# Redesigning an antibody Fv against prefoldin subunit 4

Target sequence: MSEVVVTKDDQASINLFGRLNNRYHEASNELASLKKKLEDLEEASNEIMISDEDNTKYLLGEVFVRVENDEADELIDNETERSKAEIEKLHEEMNQAKSKMEELKVVLYAKFGNNINLEED

Starting Fv, numbered sequentially along each chain: VH: QVQLVQSGAEVRKPGASTKVSCKASGYTFTSFPIHWVRQAPGQGLEWMGIISAKSGRATYAQKLQGRVTMTRDTSTSTVYMELSSLRSEDTAVYYCARLTFIPVPNEGWGGYWGQGTLVTVSS VL: QSVLTQPSSVSGTPGQRVTISCSGSSSNIGPKDVNWYQQLPGTAPKLLIYGNDERPSGVPDRFSGSKSGTSASLAISGLQSEDEADYYCAAQDRSRKILVFGGGTKLTVL

All structures and outcomes here came from comparing computer predictions, and none was measured.

## Light D33F

Light D33, in CDR-L1, formed a salt bridge with target K84. With phenylalanine there, the binder was predicted to hold the target more firmly, and this variant became the incumbent.

The ring lay against target T80 and E81, while light D53 took over the bridge to K84. Removing a negative charge beside an acidic surface may have mattered more than adding the ring.

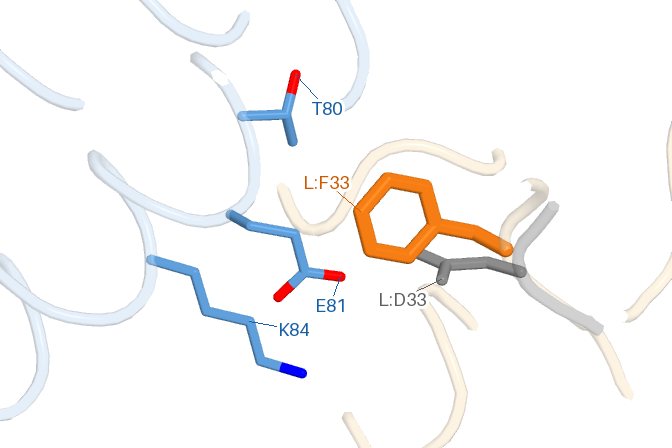
Light D33F near target T80, E81 and K84, with the old side chain gray, the new one orange and target residues blue. The close-ups each come from a single predicted structure, whose polar contacts are dashed; the text follows the consensus of the predictions, so the two can differ.

## Heavy R57Y, heavy T100V and light Q92R

Heavy R57 paired with target D52, heavy T100 grazed E42, and light Q92 hydrogen-bonded to S45. With all three replaced, the modelled binder appeared to outbind the incumbent, and the changes were kept.

Light R92 formed a salt bridge with target E42 and a hydrogen bond to N46. Heavy V100 also rested against E42, while heavy Y57 only brushed target I50. Surrounding E42 more closely may have helped, though no change was isolated.

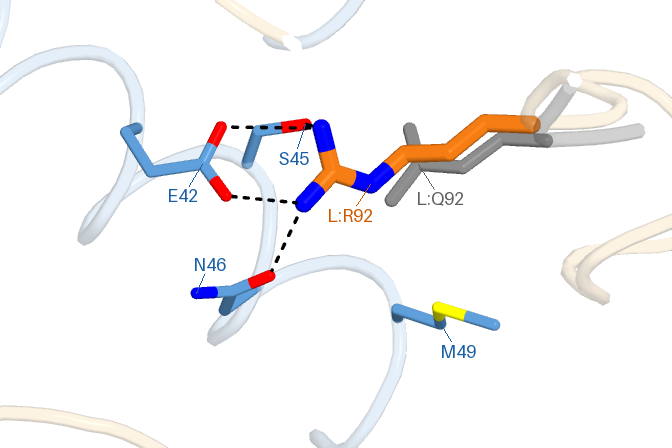
Light Q92R among target E42, S45, N46 and M49.

## Heavy V104I

Heavy V104, in CDR-H3, sat against target L38 and E39. With isoleucine in place, predicted binding was plausibly the same, so valine stayed. The longer side chain met the same two residues, suggesting that its extra carbon added little.

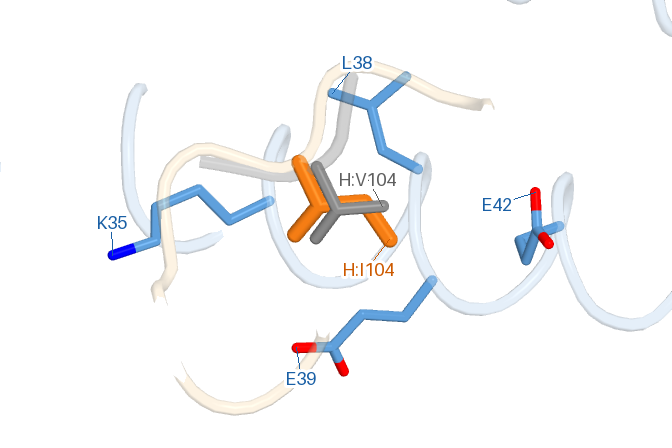
Heavy V104I beside target K35, L38, E39 and E42.

## Heavy V100T, heavy W109R and light I98K

Heavy V100 and W109 both contacted target E42, W109 also covered E39, and light I98 skimmed M49. After these changes, the predicted complex remained about as stable as before, and the incumbent stood.

Heavy T100 hydrogen-bonded to target E42, but light R92 and heavy I102 lost their polar links to it. The two new positive side chains hardly reached the target. Gains and losses may have cancelled.

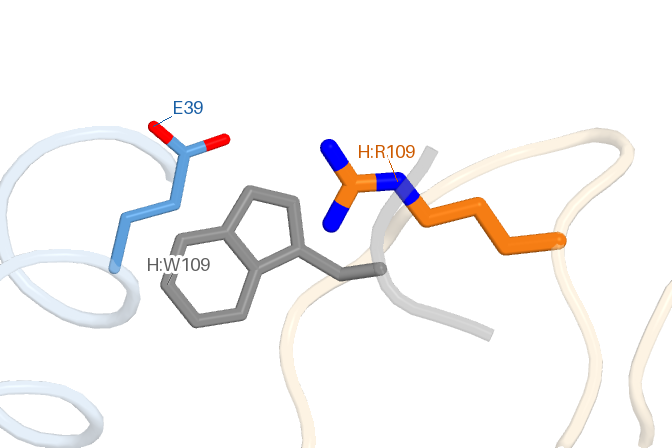
Heavy W109R near target E39, with the old binder laid onto the new pose.

## Heavy S31N, light G51N and light L99N

The backbone of light G51 hydrogen-bonded to target K84, while heavy S31 and light L99 grazed E43 and M49, respectively. When all three became asparagine, the binder was expected to bind worse, and the variant was dropped.

Light N51 and N99 leaned on target K84 and M49, but heavy N31 made no lasting contact. CDR-H3 lost packing against target K35, L38 and K84, perhaps because a side chain at light position 51 crowded that loop.

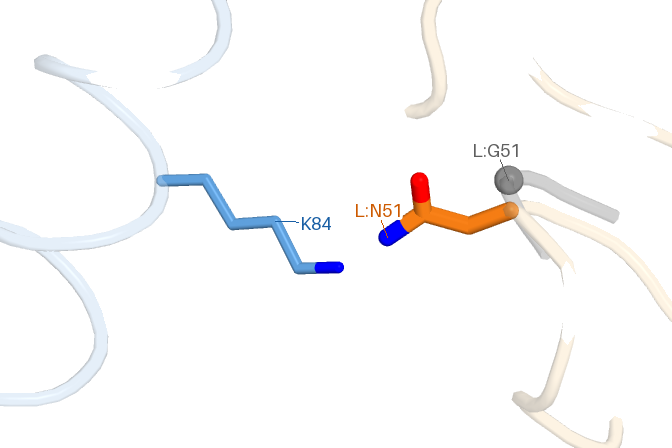
Light G51N next to target K84.

## Heavy P33L, I50Y and P103N

Heavy P33 rested on target N46, heavy I50 on target M49 and I50, and heavy P103 on target K84. With these changes, the binder was predicted to hold the target less firmly, so none was kept.

Heavy L33 still touched target N46, but heavy Y50 lost M49, and heavy N103 turned to L38 and E42. Heavy T59 also lost both hydrogen bonds to the target backbone. The bulky tyrosine may have disturbed a snug hydrophobic patch, although losing two rigid prolines could also have contributed.

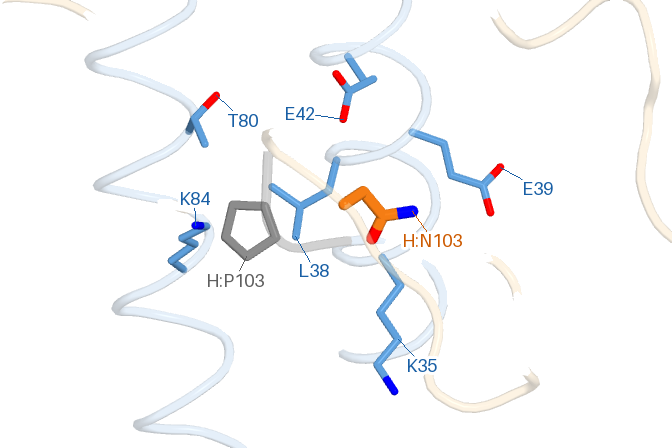
Heavy P103N with target K35, L38, E39, E42, T80 and K84.

## Heavy N106D, light I29K and light D93G

Heavy N106 hydrogen-bonded to target E39, whereas light I29 and D93 had no stable contact. With the three changes in place, the binder appeared to outbind the incumbent in the predictions, and replaced it.

The contacts did not readily explain this. Heavy D106 put a negative charge near target E39, and both light positions stayed out of contact. Heavy Y57 did settle onto target I50 and D52, so the benefit may have been indirect, through loop shape or a more positive light chain.

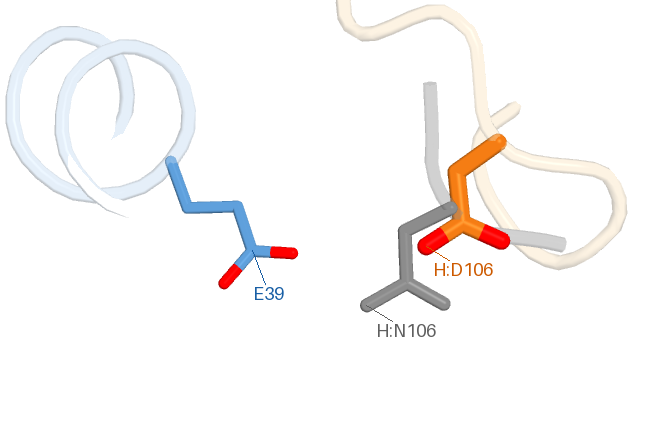
Heavy N106D beside target E39.

## Heavy Y57R

Heavy Y57, in CDR-H2, lay along target I50, S51 and D52, hydrogen-bonding to the last. With arginine restored, the modelled binder plausibly bound just as well, and tyrosine stayed. A salt bridge to D52 seemed to compensate for the lost ring.

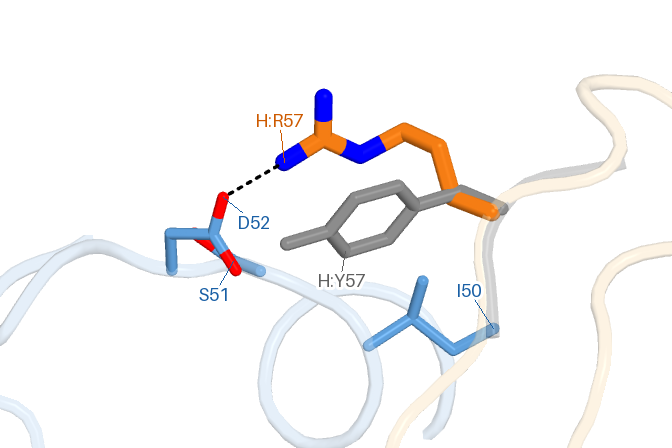
Heavy Y57R against target I50, S51 and D52.

## Heavy L99M, heavy I102T and light K97L

Heavy L99 brushed target E42, and heavy I102 nestled among L38, L41, E42 and T80. Light K97 hydrogen-bonded to the backbone of target I48, S51 and E53. Owing to these changes, the predicted complex weakened, and they were discarded.

Heavy M99 remained marginal. Heavy T102 gained a hydrogen bond to target E42 but lost L41 and T80, while light L97 traded its backbone bonds for contact with M49. Either the smaller hydrophobic anchor or the missing lysine amine could account for the decline.

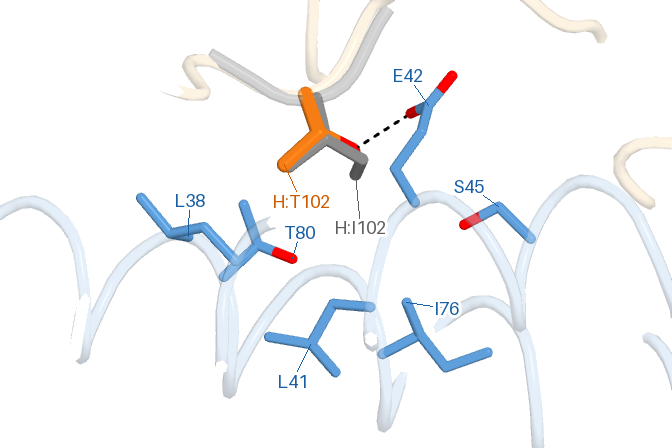
Heavy I102T among target L38, L41, E42, S45, I76 and T80.

## Heavy V104I, light E54N and light R96E

Heavy V104 touched target L38 and E39, and light E54 paired with K84. Light R96 stretched across target S45, I48 and I76 and bridged to D73 and D77. Once changed, the binder was expected to bind about equally well, and the incumbent remained.

Heavy I104 kept valine's contacts, light N54 scarcely reached target K84, and light E96 faced the like charge of D73. The contacts left it unclear why losing those salt bridges cost so little.

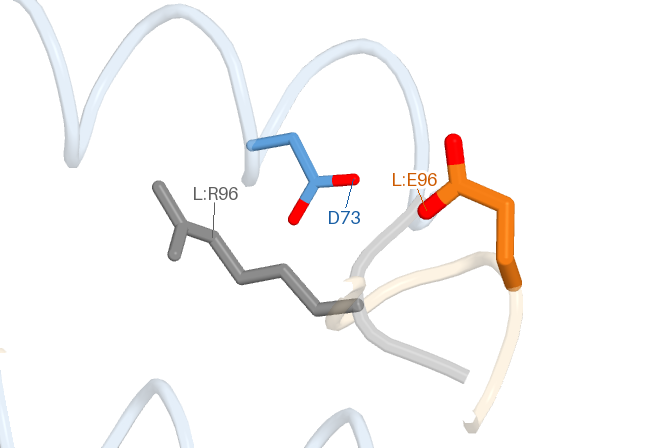
Light R96E near target D73, with the old binder laid onto the new pose.

## Heavy V100I, light F33G and light R94I

Heavy V100 sat on target E42, light F33 covered D77, T80 and E81, and light R94 had no regular partner. With these changes, the binder was predicted to hold the target about as firmly, and they were not adopted.

Heavy I100 still met target E42, while light G33 and I94 made no persistent contact. The phenylalanine ring therefore seemed dispensable in this setting.

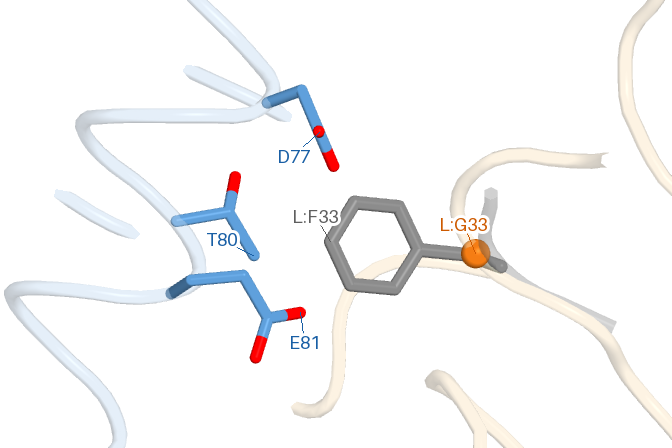
Light F33G opposite target D77, T80 and E81.

## Heavy Y57R, light S95A and light R96E

Heavy Y57 lined target I50 to D52, light S95 touched N69 and hydrogen-bonded to D70, and light R96 paired with D73 and D77. With all three replaced, the modelled binder appeared to match the incumbent, which was retained.

Heavy R57 bridged to target D52, light A95 lay against N69 and D70, and light E96 again sat near D73. This second tolerated charge reversal suggested that light R96 mattered less than its contacts implied.

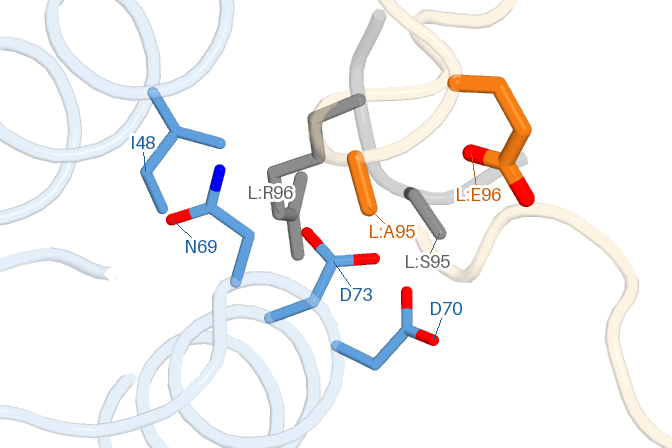
Light R96E and S95A near target I48, N69, D70 and D73, with the old binder laid onto the new pose.

## Heavy V104I, revisited

In the current incumbent, heavy V104 still rested on target L38 and E39. With isoleucine in place, predicted binding was again plausibly unchanged, and valine stayed. Both contacts survived, and a new salt bridge from heavy D106 to target K35 may have offset contacts lost by heavy Y57 and P105.

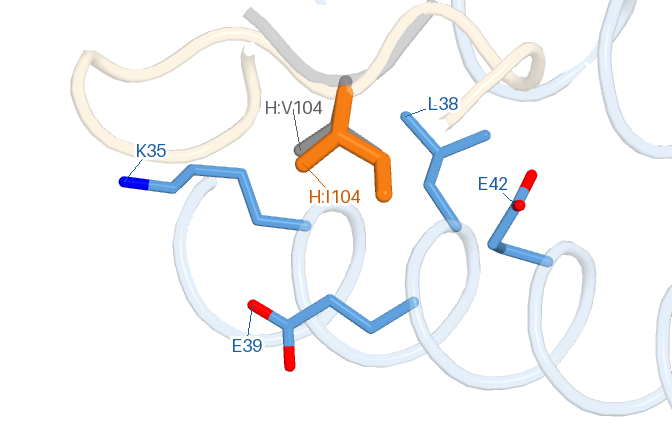
Heavy V104I alongside target K35, L38, E39 and E42.

## Heavy Y57R, light F33G and light R92Q

Heavy Y57 lay along target I50 to D52, and light F33 covered D77, T80 and E81. Light R92 engaged target E42, S45, N46 and M49. Owing to the three changes, the computed complex weakened, and the variant was set aside.

Heavy R57 paired with target D52, light G33 lost contact, and light Q92 held S45 and M49 but gave up E42 and N46. Since the other two changes had been tolerated in earlier variants, losing light R92 was the likeliest cause, though a combined effect remained possible.

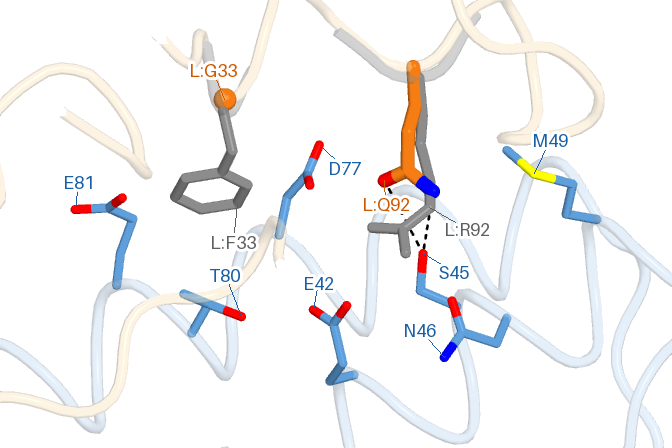
Light R92Q and F33G with target E42, S45, N46, M49, D77, T80 and E81.

## The final design

The best design was predicted to bind far better than the start, with a confidently modelled interface. It carried heavy R57Y, T100V and N106D, plus light I29K, D33F, Q92R and D93G.

Final sequences: VH: QVQLVQSGAEVRKPGASTKVSCKASGYTFTSFPIHWVRQAPGQGLEWMGIISAKSGYATYAQKLQGRVTMTRDTSTSTVYMELSSLRSEDTAVYYCARLVFIPVPDEGWGGYWGQGTLVTVSS VL: QSVLTQPSSVSGTPGQRVTISCSGSSSNKGPKFVNWYQQLPGTAPKLLIYGNDERPSGVPDRFSGSKSGTSASLAISGLQSEDEADYYCAARGRSRKILVFGGGTKLTVL

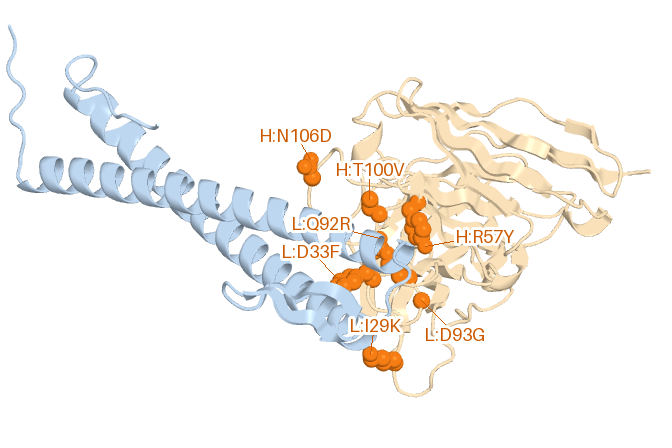
The final complex, with the target pale blue, the binder pale orange and side chains that differ from the start as orange spheres.

## What this target wants from a binder

The predictions favored a close fit along the target helix from L38 to I50. That meant a hydrophobic heavy I102 against L38 and L41, a long, positive light R92 at E42 and N46, and an aliphatic heavy I50 on target M49 and I50. Heavy T59 and light K97 added hydrogen bonds to the target backbone. These preferences were inferred from grouped changes.

At light 33, phenylalanine was favored over aspartate, though its ring seemed optional. Heavy 57 accepted tyrosine or arginine, heavy 104 valine or isoleucine, and light 96 either charge.

The predictions disfavored combinations that made heavy 102 polar, removed the charge at light 92 or 97, enlarged heavy I50 or light G51, or replaced the prolines at heavy 33 and 103.